A binder at this site has to fit a surface where small, partly nonpolar side chains and exposed backbone lie among long, positively charged ones. It must cover the nonpolar surface without leaving polar groups cut off from water and unpartnered. The target is an ArsR family transcriptional regulator from Actinomycetota, possibly a single domain of it, and the binder is a nanobody. All structures and changes in binding described here come from computation, not from measurement.

Target sequence: MMDRDPLSPETEALWRKLWELWQDNDEDDVILDSSRIEEIEDEIPELEGKVRTALAYLQRARYIQYRTGVGEEGLEPIVYDVYEPR

Starting nanobody: QVQLVESGGGLVQAGGSLRLSCAASGSIGDVDAIGWYRQAPGKERELVAAIDSNGNPDYADSVKGRFTISRDNAKNTVYLQMNSLKPEDTAVYYCNFIVFDPSGDDLSETSYWGKGTPVTVSS

Predicted structure:
């Protein structure tokens, strides 16, 4: 049985939130603009100022895939694949 | 210590082309994303092109079809090919590298900026 490295509680919460968003979007791309980042920071206060870095960690650990788009306020993550939480 | 060096700017007539380069000196780490920004006098800085670690590009609507971002990972260099230039493209262009620490414990990320390269498009 293959397992991924365990996540910190706040990073696991982000992973589960991204799964919900991606499912609610019928597995279409989830754009993390400033408004969405603020919502995530409100729900997971430990990630205030760190959401983008946590995304990079989740991708490195193979829990998600994202690309970077051009948003009005700068570089904007776009999540297009999420490993299903168990 | 990391420095970003832009080059390729200058004066060009409308309809012309320029190719900007931005090379990272030193050991920069794992690059998450690279952006090209521009700032015209009296205006806010704007992101015009981005390329991520997988090589996927994206562009602001104002430059789509005219600008192409690319990267050479072996040289830690990003390029911006600017075609069909318009006077509205006149600005100082800056490159931005986002570098992250994938170890995860402190969730750290570092942003590096170039000093800028002026581009002037005359009518």
């Amino acid at each position: 049985m293959m397992d991924r490295d365990p996540l910190s509680p706040e990073t696991e919460a982000l992973w589960r939130k991204l799964w919900e968003l991606w499912q609610d979007n019928d597995e279409d791309d989830v754009i993390l603009d400033s408004s969405r980042i603020e919502e995530i920071e409100d729900e997971i206060p430990e990630l205030e100022g760190k959401v983008r870095t946590a995304l990079a960690y989740l991708q490195r650990a193979r829990y998600i895939q994202y690309r970077t788009g051009v948003g009005e306020e700068g570089l904007e993550p776009i999540v297009y694949d999420v490993y299903e939480p168990r | 210590q990391v420095q970003l060096v832009e080059s390729g700017g200058g004066l060009v007539q409308a309809g012309g082309s320029l190719r900007l380069s931005c090379a990272a000196s030193g050991s920069i780490g794992d690059v998450d994303a690279i952006g090209w920004y521009r700032q015209a006098p009296g205006k806010e800085r704007e992101l015009v092109a981005a390329i991520d670690s997988n090589g996927n590009p994206d562009y602001a609507d104002s430059v789509k079809g005219r600008f192409t971002i690319s990267r050479d990972n072996a040289k830690n260099t990003v390029y911006l090919q600017m075609n069909s230039l318009k006077p509205e493209d006149t600005a100082v262009y800056y490159c931005n590298f986002i570098v992250f620490d994938p170890s995860g414990d402190d969730l750290s990320e570092t942003s590096y900026w170039g000093k800028g390269t002026p581009v002037t498009v005359s009518s």

Numbering is sequential along each chain and follows no antibody scheme. At the start, the nanobody's CDR1 and CDR2 loops and framework residue L47 meet the target's strand region between Y66 and L75, while CDR3 reaches the target helix bearing T53 and A56. Each variant changes one residue of the working design, the best nanobody so far, and is compared with it.

## Tyrosine at 56

Changing N to Y at position 56, in CDR2, has a positive predicted effect. The asparagine only grazes the target's R67, whereas the tyrosine rests against it, plausibly because a broad ring suits arginine's long chain and flat charged end. Y56 enters the working design.

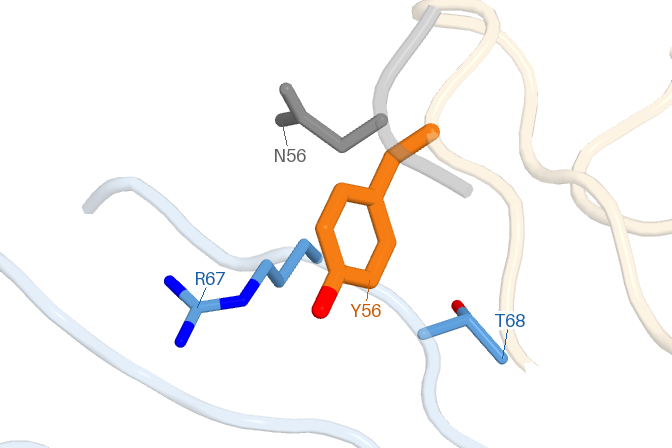
N to Y at position 56 beside target R67 and T68, with the old side chain gray, the new one orange and target residues blue. Each close-up shows one of several predicted models, with close polar atoms joined by dashes; only those that persist from model to model count as bonds in the text.

## Valine at 107

With L to V at position 107, in CDR3, the ranking is essentially unchanged. Leucine lies against the target's K50 and hydrogen-bonds through its backbone to the target's T53. The shorter valine trades these contacts for packing against T53, apparently an even exchange, and L107 stays.

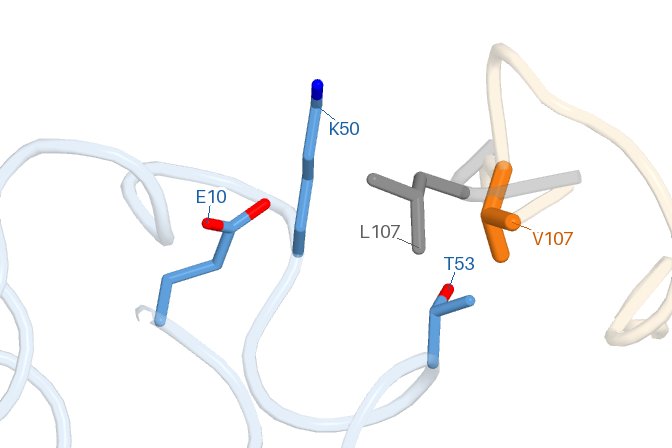
L to V at position 107, with target E10, K50 and T53.

## Phenylalanine at 107

Substituting L to F at position 107 has a neutral predicted effect. The backbone hydrogen bond to the target's T53 survives, while packing moves from target K50 to T53 and Y57. There seems to be room for a ring but no reward for it, so leucine remains.

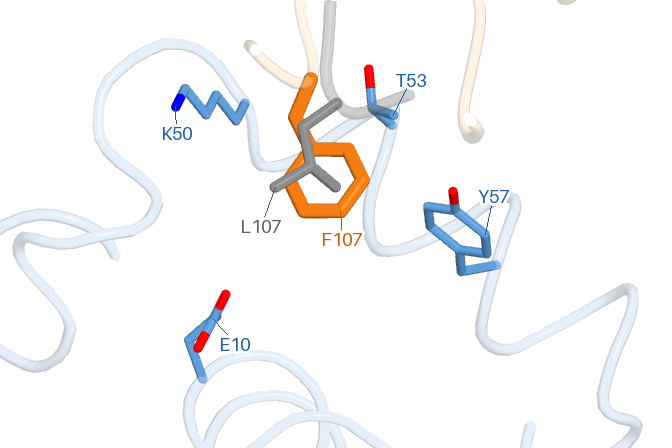
L to F at position 107, with target E10, K50, T53 and Y57.

## Glutamine at 107

The variant with L to Q at position 107 ranks far lower and is dropped. It cannot be placed reliably on the target, so no new contacts explain the result. One possibility is that a polar amide is costly where leucine lays hydrocarbon against the target's K50.

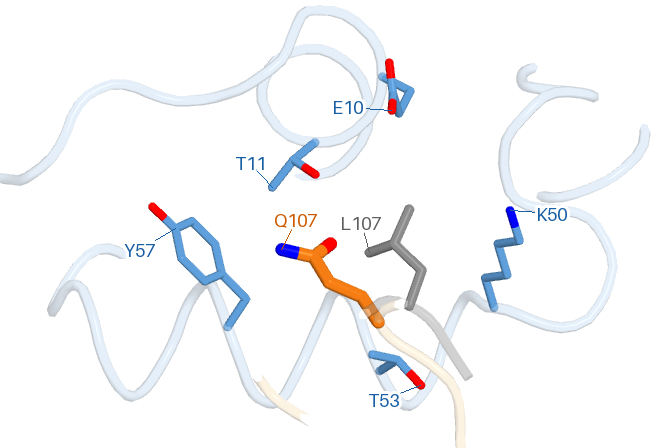
L to Q at position 107, overlaid on the earlier design's pose, near target K50, T53 and Y57.

## Aspartate at 56

After Y to D at position 56, the modelled interaction is about as strong as before. Tyrosine's packing against the target's R67 disappears, and aspartate finds no lasting partner, so the contacts do not explain the tie. Longer-range attraction to the arginine might compensate. The working design keeps Y56.

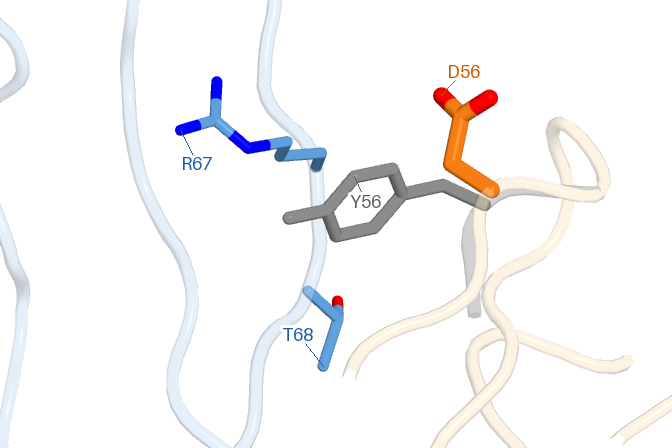
Y to D at position 56, with target R67 and T68.

## Methionine at 107

Changing L to M at position 107 leaves the ranking about level. Methionine preserves the backbone hydrogen bond to the target's T53 and settles against target T53 and A54 instead of K50. A flexible nonpolar chain appears to be an adequate stand-in, but it is not adopted.

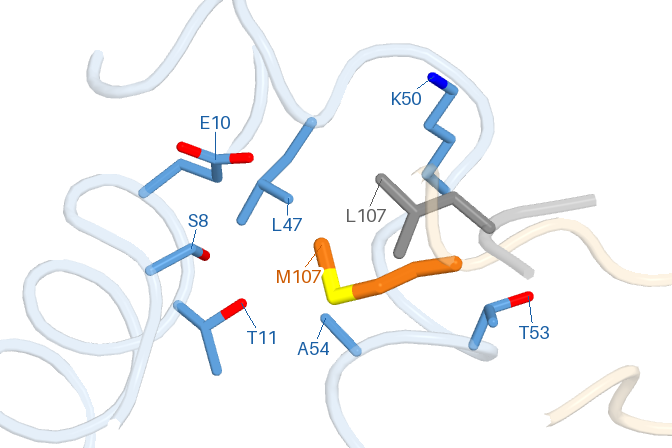
L to M at position 107, with target residues including K50, T53 and A54.

## Aspartate at 102

The predicted effect of P to D at position 102, in CDR3, is negligible. Proline just brushes the target's R60, and aspartate makes no persistent contact. Placing an acid near an arginine evidently does not guarantee a salt bridge. P102 is retained.

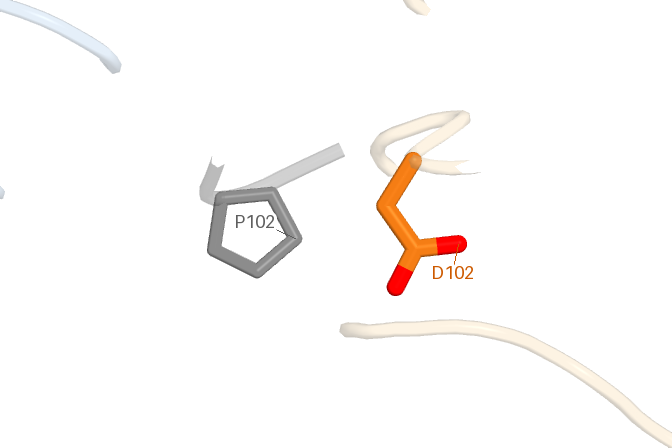
P to D at position 102, with the old binder overlaid on the new pose and no target residue close enough to draw.

## Serine at 58

A variant with D to S at position 58, in CDR2, ranks about the same. Both residues fit against the target's G69 and V70 and hydrogen-bond to the V70 backbone. This suggests that a small polar residue suffices and the negative charge is dispensable. D58 stays.

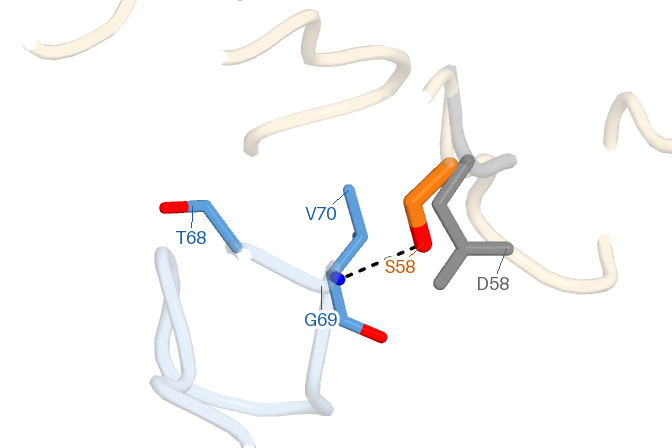
D to S at position 58, with target T68, G69 and V70.

## Isoleucine at 107

With L to I at position 107, the modelled interaction holds steady. Isoleucine leans on the target's Y57, giving up leucine's contact with target K50 and its backbone hydrogen bond to target T53. Nonpolar character therefore seems to matter more here than any single contact. Leucine is kept.

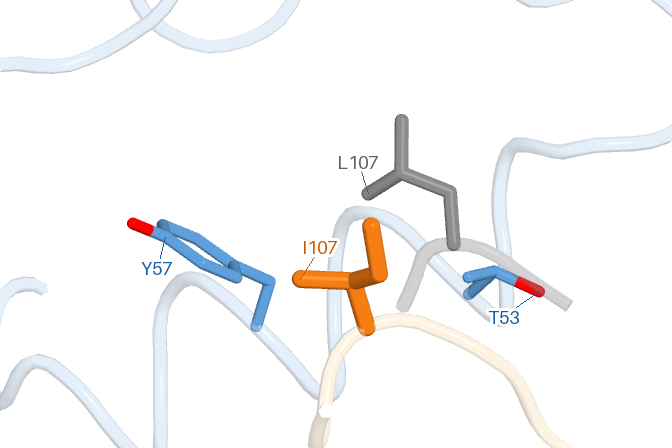
L to I at position 107, with target T53 and Y57 and the old binder overlaid on the new pose.

## Valine at 102

Substituting P to V at position 102 makes the modelled interaction stronger. Where proline hardly reaches the target's R60, valine nestles against A56, Y57 and R60 on the target helix. Its branched hydrocarbon probably covers surface that neither proline nor aspartate engages. V102 is carried forward.

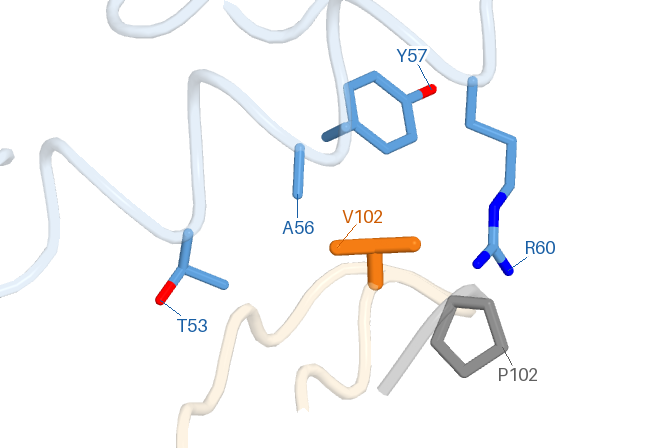
P to V at position 102, with target T53, A56, Y57 and R60.

## Tryptophan at 58

For D to W at position 58, the predicted effect is strongly negative. Aspartate sits close against the target's G69 and V70, but this variant yields no trustworthy arrangement to compare. The large indole may simply not fit so near the target backbone. The substitution is discarded.

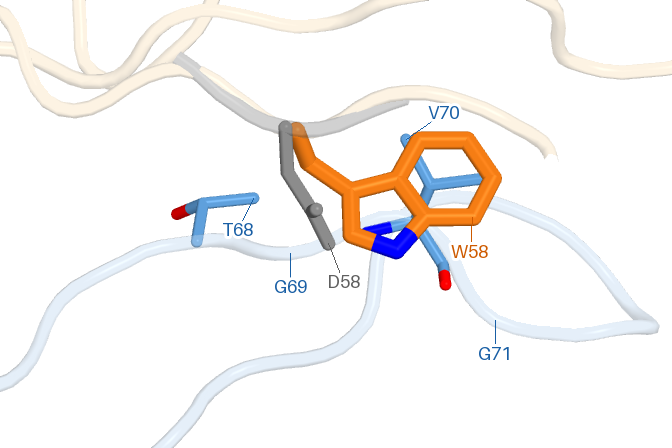
D to W at position 58, overlaid on the earlier design's pose, with target T68, G69, V70 and G71.

## Glutamate at 56

Changing Y to E at position 56 makes little difference to the ranking. Glutamate loses the packing against the target's R67 and only skims target T68. As with aspartate, charge attraction could offset the loss, though no salt bridge appears. Y56 remains.

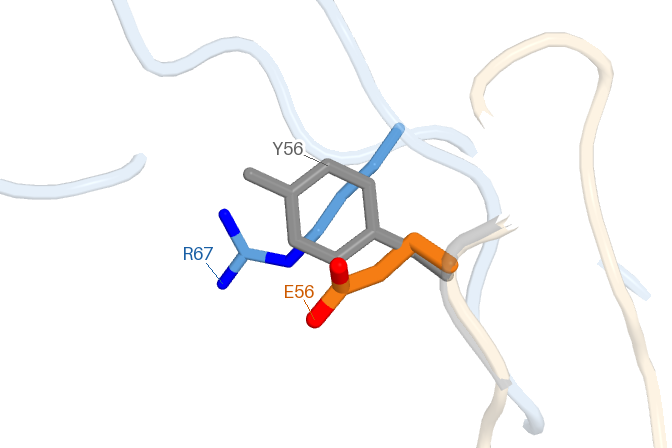
Y to E at position 56, with target R67.

## Arginine at 104

The variant with G to R at position 104, in CDR3, ranks higher and becomes the working design. Glycine has no stable contact, while arginine lies against L7 in a target loop.

The interface also shifts elsewhere. Binder E109 gains a salt bridge to target R52, and binder L107, which by now touches target Y57, leaves it for K50. Binder D32 loses its hydrogen bond to target Y66, and binder D52 its packing against target R67. The benefit may come from this rearrangement as well as from the new contact.

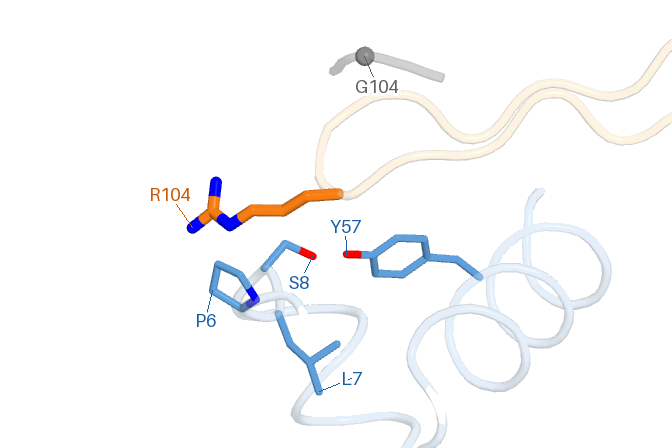
G to R at position 104, with target P6, L7, S8 and Y57 and the old binder overlaid on the new pose.

## Tyrosine at 100

Substituting F to Y at position 100, in CDR3, has no clear predicted effect. The residue still covers the target's T53 and A56 and keeps its backbone hydrogen bond to target R60, but no longer rests on target R52. The added hydroxyl finds no evident partner, and F100 stays.

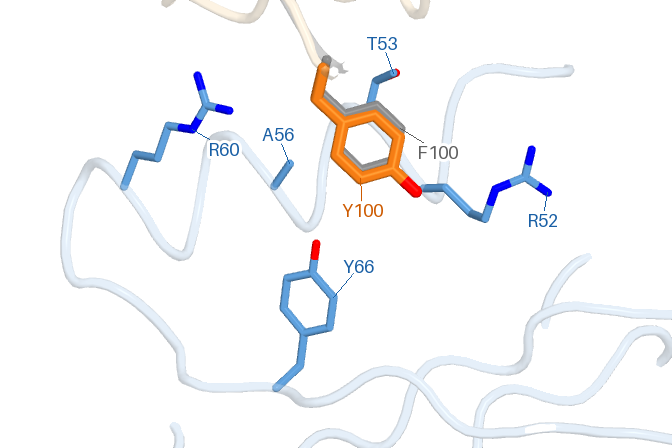
F to Y at position 100, with target R52, T53, A56, R60 and Y66.

## Isoleucine at 104

After R to I at position 104, the ranking is much the same. Isoleucine spreads across the target's P6, L7 and S8, where arginine meets only L7. Positive charge thus seems unnecessary here, and touching more residues is not automatically an advantage. R104 is retained.

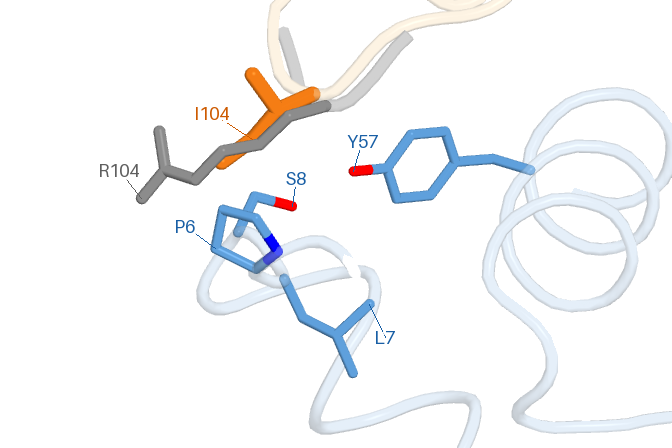
R to I at position 104, with target P6, L7, S8 and Y57.

## Tyrosine at 58

With D to Y at position 58, the modelled interaction gets much weaker. Tyrosine still touches the target's V70 but loses the hydrogen bond to its backbone and the contact with target G69. Binder Y56 also leaves target T68, and the salt bridge from binder E109 to target R52 breaks. A bulky ring here probably pushes the surfaces apart, which would also fit the tryptophan result. D58 is kept.

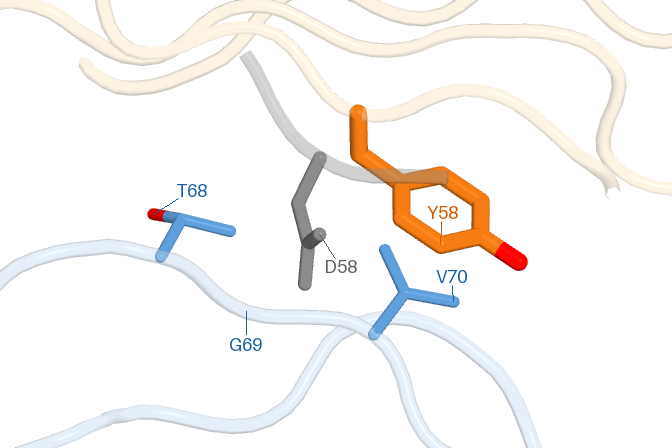
D to Y at position 58, with target T68, G69 and V70.

## Valine at 33

The predicted effect of A to V at position 33, in CDR1, is positive. Alanine, which touches the target's T68 in the starting design, has no consistent contact by this stage. Valine reaches both T68 and L75 on the target strands, suggesting that its extra methyl groups fill a small gap. Binder E109 also gains packing against target T53. V33 is adopted.

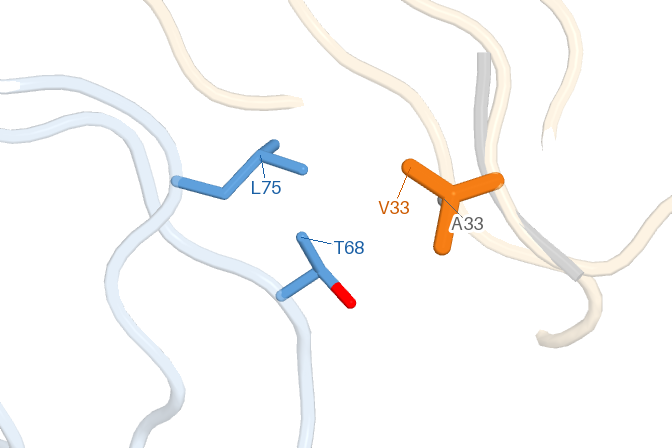
A to V at position 33, with target T68 and L75.

## The resulting design

The best design combines V33, Y56, V102 and R104. It ranks far higher than the starting nanobody, and its interface is predicted with confidence.

Final sequence: QVQLVESGGGLVQAGGSLRLSCAASGSIGDVDVIGWYRQAPGKERELVAAIDSNGYPDYADSVKGRFTISRDNAKNTVYLQMNSLKPEDTAVYYCNFIVFDVSRDDLSETSYWGKGTPVTVSS

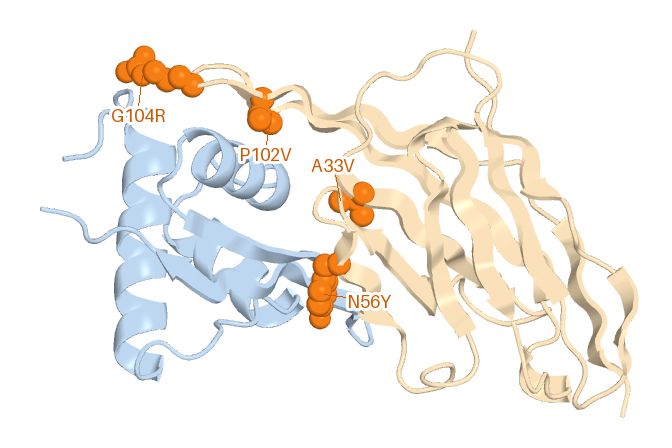
The whole final complex, with the target pale blue, the binder pale orange and side chains that differ from the start as orange spheres.

## What this target wants from a binder

Along the target's strands, the predictions favor a close fit. Binder V33 covers target T68 and L75, and binder Y56 packs against and hydrogen-bonds to target R67, although acidic residues at 56 rank similarly. Binder position 58 calls for a small polar side chain, aspartate or serine, that can bond to the target's V70 backbone. Binder L47 against target V70, G74 and L75, and binder D52 bonded to the target's T68 backbone, complete this patch, though neither is varied.

Along the helix, the predictions favor valine at binder position 102, a ring such as phenylalanine or tyrosine at 100, and a nonpolar residue at 107, where several shapes serve. Binder D32 and E109 add modelled salt bridges to target R60 and R52, respectively. At binder position 104, arginine ranks above glycine and isoleucine does about as well, although R104 is not among the final design's steady contacts.

The substitutions to avoid, by these predictions, are large aromatic residues at 58 and glutamine at 107.